The target was a PqqD family protein, with the sequence: MTSYRIGPDVAWHRSDDDVAERIAVLDLAEIGAVPFVLEGSAAAIWIAVDEHGSDGADGVLTAVAERFGLEAAEVRDDVRAFLAELVERRLIESSAGPL

The starting antibody Fv, numbered sequentially along each of VH and VL, was: VH: QVQLVQSGAEVKKPGSSVKVSCKASGGTLEDYVVGWVRQAPGQGLEWVGSVYPLFEATNYARKFQGRVTITADKSSNIAYMELTSLRFEDTAVYYCARGAEFVNYEEGGGKHVAMDVWGQGTTVTVSS VL: QSALTQPPSASGSPGQSVTISCTGTYNDNINIDYVSWYQQHAGKVPKLMIFEVSRRPSGVPDRFSGSKSGNTASLTVSGLQAEDEADYYCSSVDRSINEFVFGGGTKLTVL

Here is the predicted structure of the unmutated complex.
């Protein structure tokens, strides 16, 4: 029922140049914030929100699990915890139902 | 270790300009905010402005708007602060600093917080 | 004049705890969730001790802690040591002018 999307004033940049994928995130509405630089599984979760957030937490979870060749149950708690942190930081938004 | 190395001290006359550089060694500025903070003799810290090199965004304190330009050259890892129309009250030590928060869950879901790194400061003296 | 108010001084004896406050002068303008704390020894560059109210950078001892209540953030230094004698500045964002701001600073003396 809950969907996710990247916050409306949030800029982000995906690095394609490195061996390891990195996502730099900045809420342009919050001056004084430092960039939030996501690596590894944190970067994968961000990408899953961008691509599958409208499918809710289960859509994000499925996409992350598939990327790492894992079962959803193996990564569920970590994915849900990080989604909650991203909402708390106002970097992503949650809403009832699909957008 | 990452260090921010600033250009040397400057003595300037009122009405002139100064451009202070801040070079990262042992690391990068690209993914960071680079802020400029000054401290007049015997006074507290005062924010001048910031640049976000990756996003090509800047923000200046209104007190300095129109007199300050903050830039960064991502390829050389150098940030600059230029302050024009200098006044006696611009006499201060000018610091650059960088900041970011890194998050990596690959090693058991832990977070990795980046250190806040400051340059050594550049003394600018405005004197006639 | 800063939008963040700190006491000009604080003191304690070795081993005690000292708390330094940082209060938004215009209650609705300061984003208290973005408060950071900096330590500056005489003649030295500032060092980040706390960010986002209560988070410690790597290498900062856990005897430095931060908290908030209402429009006031606090830095607590427990197990006070001689080397903690320094100036301490809080910082945050003033929403009304969209600027990063520092408090006036607190000189901590270890007795």

All structures and effects on binding described here were computed, and none was measured.

## Step 1

VH G109→P + VL V93→T increased predicted affinity, and the variant became the parent sequence. In CDR-H3, the glycine had made no stable contact, whereas proline lay against target F36 and R89, plausibly adding nonpolar surface and stiffening the loop. In CDR-L3, threonine kept valine's contact with target I31 but not with G32. The binding pose also shifted: VH F55 and F102 gained contact with target P35, while VH V33 lost it. Neither mutation could be credited alone.

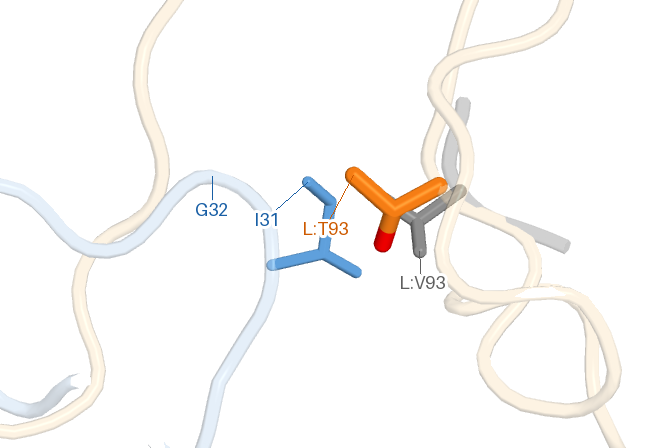
VL V93→T beside target I31 and G32, with the earlier binder superposed on the new pose, the old side chain in gray, the new in orange and target residues in blue. Here and below, any dashes link polar atoms that lie close in one sampled model; only those that persist from model to model count as bonds in the text.

## Step 2

VH F55→I was predicted to be tolerated, with no clear gain, and was not kept. This CDR-H2 phenylalanine had covered target strand residues A11, W12 and A24–L26, plus P35. Isoleucine lost target V25 and P35 but held the rest, probably enough to satisfy this hydrophobic patch. Nearby, VH Y52 lost its hydrogen bond to the target A33 backbone, while the VH L54 backbone gained one to target H13.

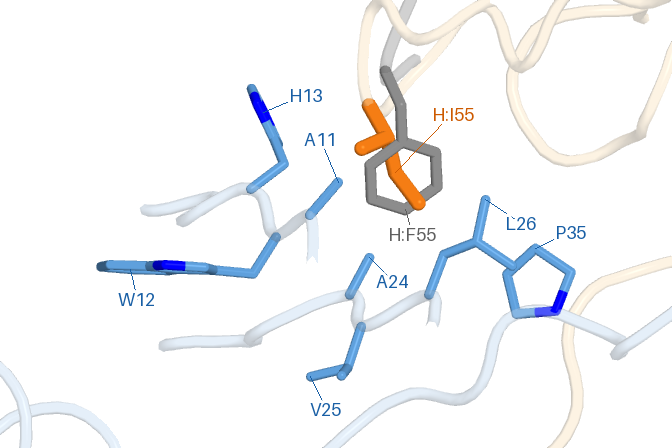
VH F55→I with target A11–H13, A24–L26 and P35.

## Step 3

With VH F55→L + VL F100→H, predicted affinity fell sharply, and the parent sequence stood. Leucine retained most of the CDR-H2 contacts, missing only target V25. In CDR-L3, phenylalanine had rested on target I31 and G32, whereas histidine only grazed I31. Since isoleucine had been tolerated at VH 55, the more polar histidine was a plausible cause, although leucine's different shape could also have mattered.

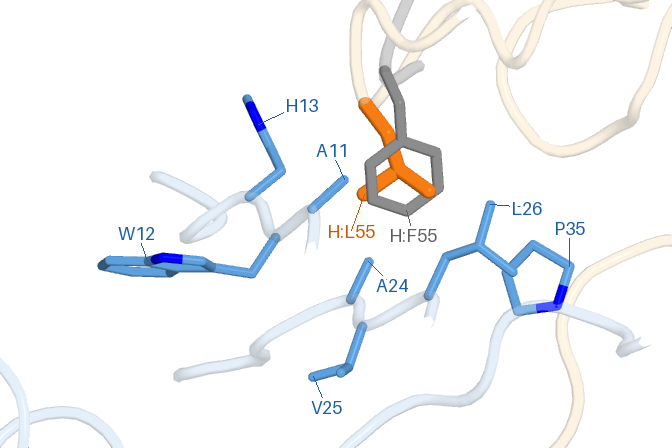
VH F55→L with target A11–H13, A24–L26 and P35.

## Step 4

VH N59→M left predicted affinity essentially unchanged and was not carried forward. The CDR-H2 asparagine had contacted target I31, and methionine also reached L28 in the same target loop. Elsewhere, VH Y105 lost contact with target L86. The longer, flexible side chain thus fitted without a net benefit.

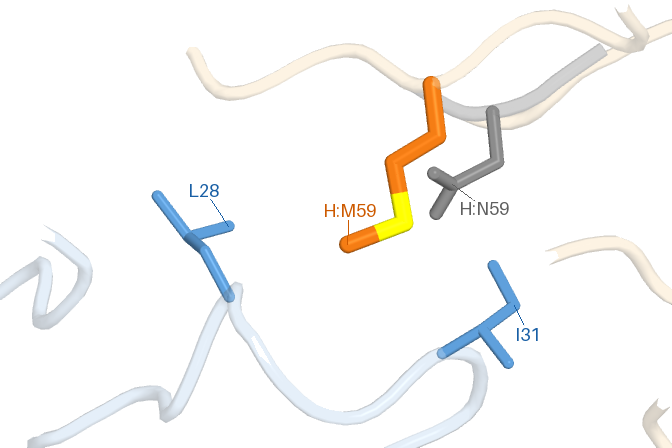
VH N59→M beside target L28 and I31.

## Step 5

VH N59→F + VL N98→R was predicted to be advantageous, and both mutations entered the parent sequence. Phenylalanine extended the VH 59 contact from target I31 to L28. In CDR-L3, arginine exchanged asparagine's contact with target I31 for a hydrogen bond to the L28 backbone, an interaction suited to a long donor side chain. Methionine had reached the same residues as phenylalanine without benefit, so the gain may have come from the rigid ring, the arginine or both.

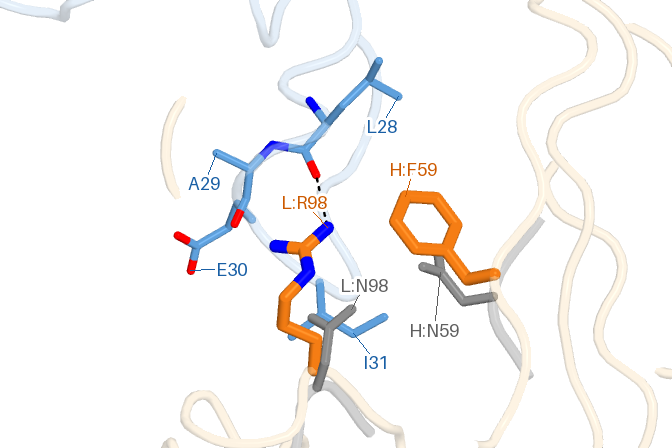
VH N59→F + VL N98→R along target L28–I31.

## Step 6

VH F55→A made the antibody far less likely to bind, by the model, and was discarded. Of the broad patch under the phenylalanine, alanine reached only target L26. Hydrogen bonds from VH Y52 and H112 to the target backbone also disappeared, as did the contact between VH P109 and target F36. Together with the tolerated isoleucine, this single mutation suggested a need for hydrophobic bulk, though not necessarily a ring.

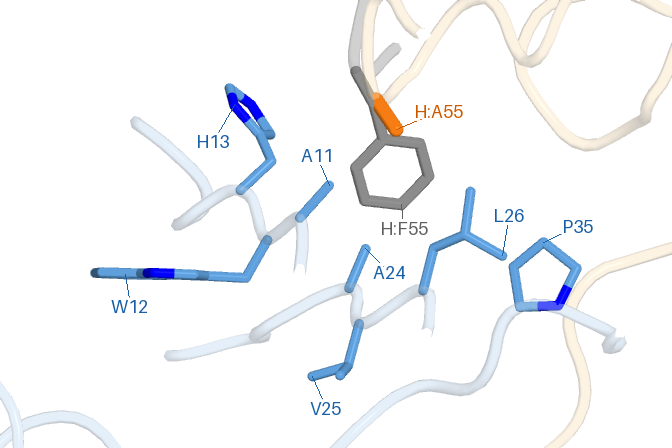
VH F55→A with target A11–H13, A24–L26 and P35.

## Step 7

VL N31→K was neutral for predicted affinity, and the parent sequence was retained. The CDR-L1 asparagine had only brushed target E30, and lysine formed no persistent contact. An opposite charge near the glutamate was evidently not enough to create a salt bridge at this peripheral position.

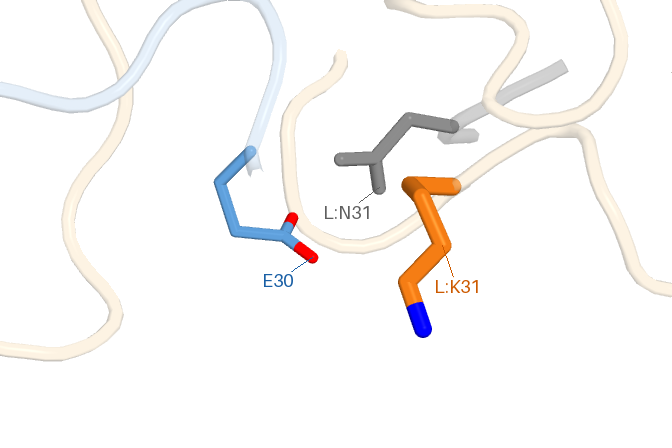
VL N31→K near target E30.

## Step 8

VH P109→Y raised predicted affinity and was adopted into the parent sequence. Tyrosine preserved proline's contacts with target F36 and R89 and extended to L91, although VH V103 lost its packing against target V34 and F36. The larger ring probably helped by covering more nonpolar surface, and aromatic rings also lie favorably against arginine.

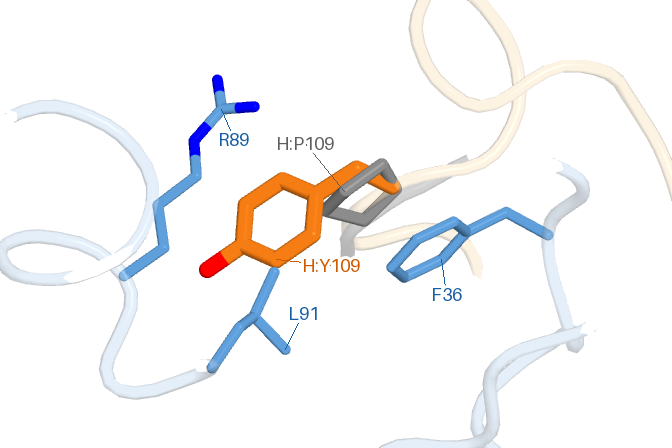
VH P109→Y with target F36, R89 and L91.

## Step 9

VH K111→H + VL R98→I was predicted to be damaging and was dropped. In CDR-H3, histidine reproduced lysine's packing and backbone hydrogen bond with target V34. Isoleucine touched target I31 but could not replace arginine's hydrogen bonds to the backbone of target L28 and A29. Their loss was the likelier explanation, although the mutations were not tested separately.

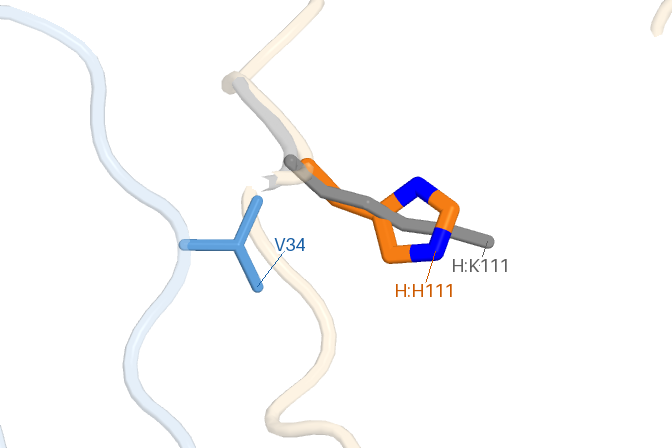
VH K111→H beside target V34.

## Step 10

VH A100→I + VH Y105→V greatly decreased predicted affinity, and neither CDR-H3 mutation was kept. VH 100 remained at the fringe of target V34. The tyrosine, however, had spanned target strand residues F36 and L38 and helix residues F82, E85 and R89, hydrogen bonding to the last two. Valine kept only the contact with target L38 and the backbone bond to V37. Losing this bridge to the helix probably accounted for much of the decrease.

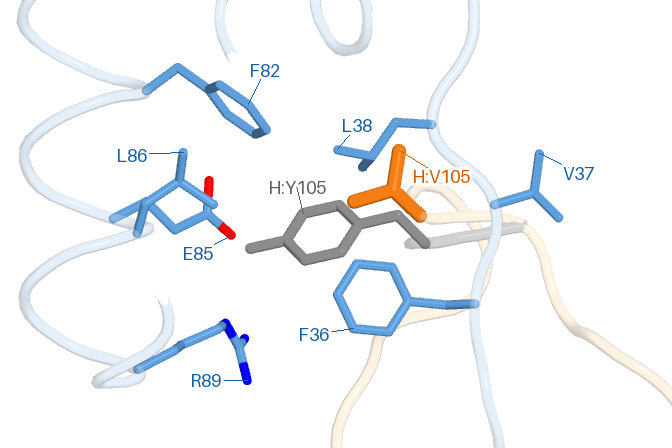
VH Y105→V with target F36–L38, F82, E85, L86 and R89.

## Step 11

By the model, VH A57→L + VH F59→S made binding less likely, so the parent sequence stayed. In CDR-H2, leucine made only glancing contact with target L26 and L28, as alanine had, and with A11. Serine gave up phenylalanine's packing against target L28 and I31, presumably leaving those hydrophobic side chains less covered, with little compensation from the leucine.

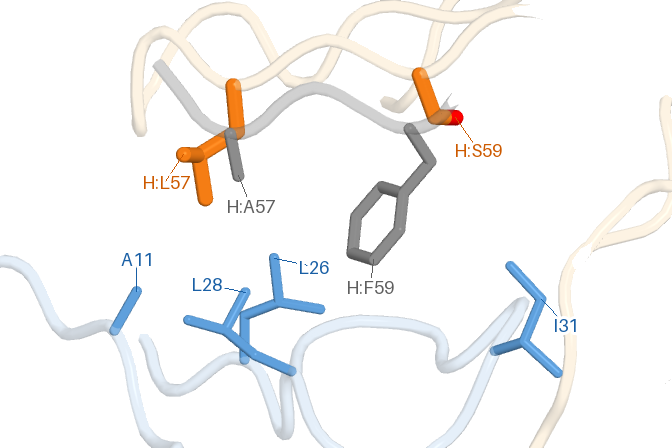
VH A57→L + VH F59→S near target A11, L26, L28 and I31.

## Step 12

VH Y52→W lowered predicted affinity and was set aside. Both rings at this CDR-H2 position lay against target L26 and P35, but only tyrosine hydrogen bonded to the target A33 backbone. That bond had been lost without net cost in step 2, so the fit of the bulkier indole may also have contributed.

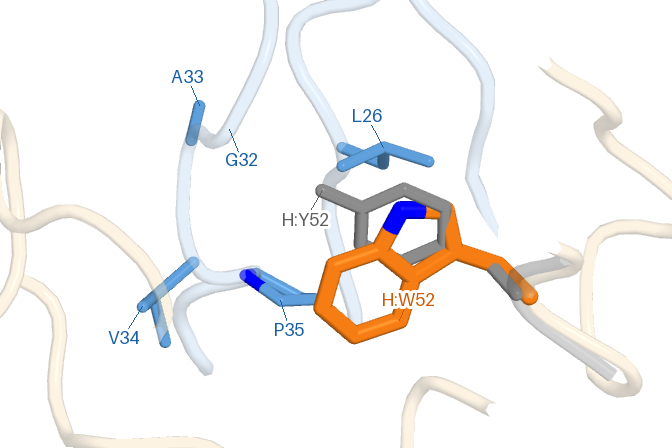
VH Y52→W with target L26 and G32–P35.

## Step 13

VH Y105→N + VH Y109→W was predicted to be damaging, and the parent sequence was unchanged. Asparagine held on to the target strand at F36–L38 but lost the helix contacts. Tryptophan added contacts with target F82 and E85, including a hydrogen bond to E85. Reaching the helix from VH 109 apparently did not make up for removing the tyrosine at VH 105.

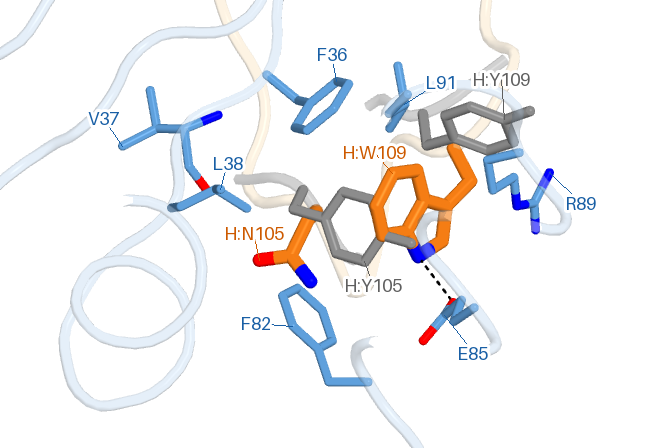
VH Y105→N + VH Y109→W with target F36–L38, F82, E85, R89 and L91.

## Step 14

VL T93→P + VL F100→L was predicted to be tolerated but offered no advantage and was not adopted. In CDR-L3, proline touched target I31 more lightly than threonine had, and leucine kept I31 while losing G32. VH Y109 and H112 also lost contacts, and the structure did not explain why these losses cost so little. Leucine's nonpolar character may have distinguished it from the histidine of step 3.

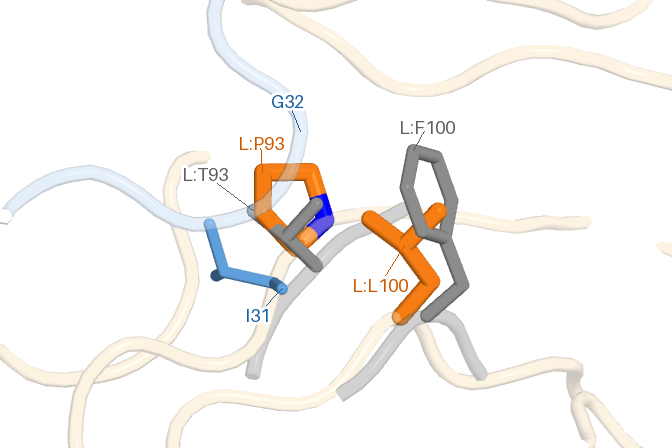
VL T93→P + VL F100→L beside target I31 and G32.

## Step 15

VH F55→T + VH N104→P was predicted to be severely damaging and was rejected. The variant could not be placed reliably on the target, so its contacts were unknown. Threonine removed much of the bulk covering the patch around target W12 and L26, recalling the alanine of step 6. The CDR-H3 asparagine had scarcely touched target F36 and V37, but proline might have disturbed the backbone hydrogen bonds of the flanking VH V103 and Y105.

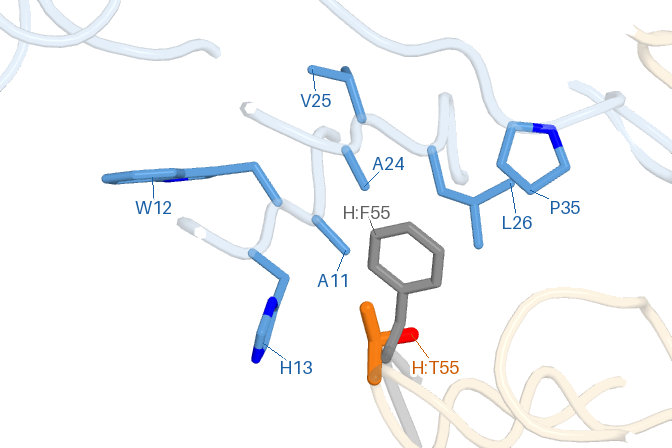
VH F55→T, superposed on the pose of the parent sequence, with target A11–H13, A24–L26 and P35.

## Step 16

With VH F55→W + VH Y105→F, predicted affinity decreased, and the pair was not retained. Tryptophan covered the same patch as before and added a hydrogen bond to the target W12 backbone. Phenylalanine preserved the packing at VH 105 but, lacking the hydroxyl, lost the hydrogen bonds to target E85 and R89. This pointed to a role for the hydroxyl, although a cost from the larger tryptophan could not be excluded.

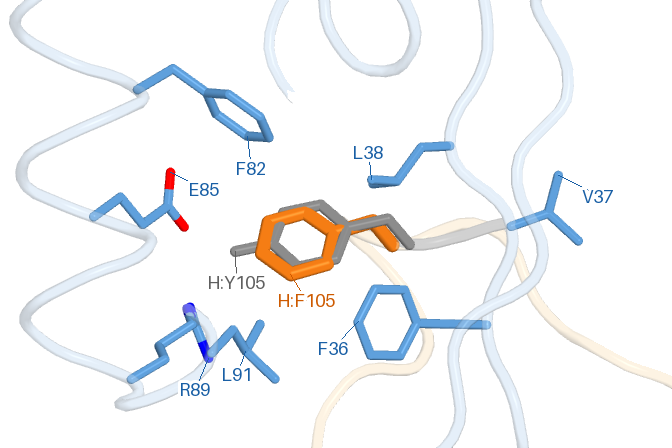
VH Y105→F with target F36–L38, F82, E85, R89 and L91.

## Final design and target preferences

The best design came from step 8 and carried VH N59→F + VH G109→Y + VL V93→T + VL N98→R. By the model, it was far more likely to bind than the starting antibody, and its interface was predicted with confidence.

Its sequence was: VH: QVQLVQSGAEVKKPGSSVKVSCKASGGTLEDYVVGWVRQAPGQGLEWVGSVYPLFEATFYARKFQGRVTITADKSSNIAYMELTSLRFEDTAVYYCARGAEFVNYEEGYGKHVAMDVWGQGTTVTVSS VL: QSALTQPPSASGSPGQSVTISCTGTYNDNINIDYVSWYQQHAGKVPKLMIFEVSRRPSGVPDRFSGSKSGNTASLTVSGLQAEDEADYYCSSTDRSIREFVFGGGTKLTVL

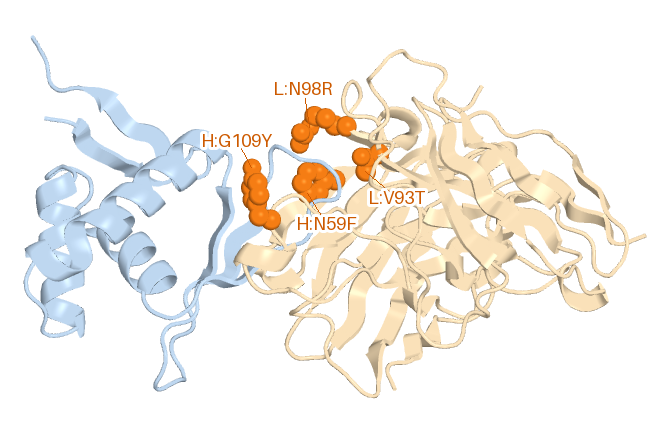
The final complex, with the target in pale blue, the antibody in pale orange and side chains that differ from the start as orange spheres.

The predictions favored hydrophobic coverage, supported by hydrogen bonds, on three parts of the target. The patch around target A11, W12, A24, L26 and P35 called for a bulky nonpolar residue at VH 55, either phenylalanine or isoleucine, with tyrosine beside it at VH 52.

Along target V34–V37, CDR-H3 paired backbone to backbone through VH V103, Y105 and K111. Here the predictions favored tyrosine at VH 105, linking the target strand to helix residues F82, E85 and R89, and another at VH 109, covering target F36, R89 and L91.

At the target loop L28–G32, the favored combination was phenylalanine at VH 59 and arginine at VL 98, the latter bonding to exposed backbone. VL 100 accommodated phenylalanine or leucine against target I31.

The predictions argued against small residues at VH 55, tryptophan at VH 52 and, on the evidence of paired mutations, replacing VH Y105, VH F59 or VL R98. Histidine at VL 100 and proline at VH 104 remained suspect, though neither was tested alone.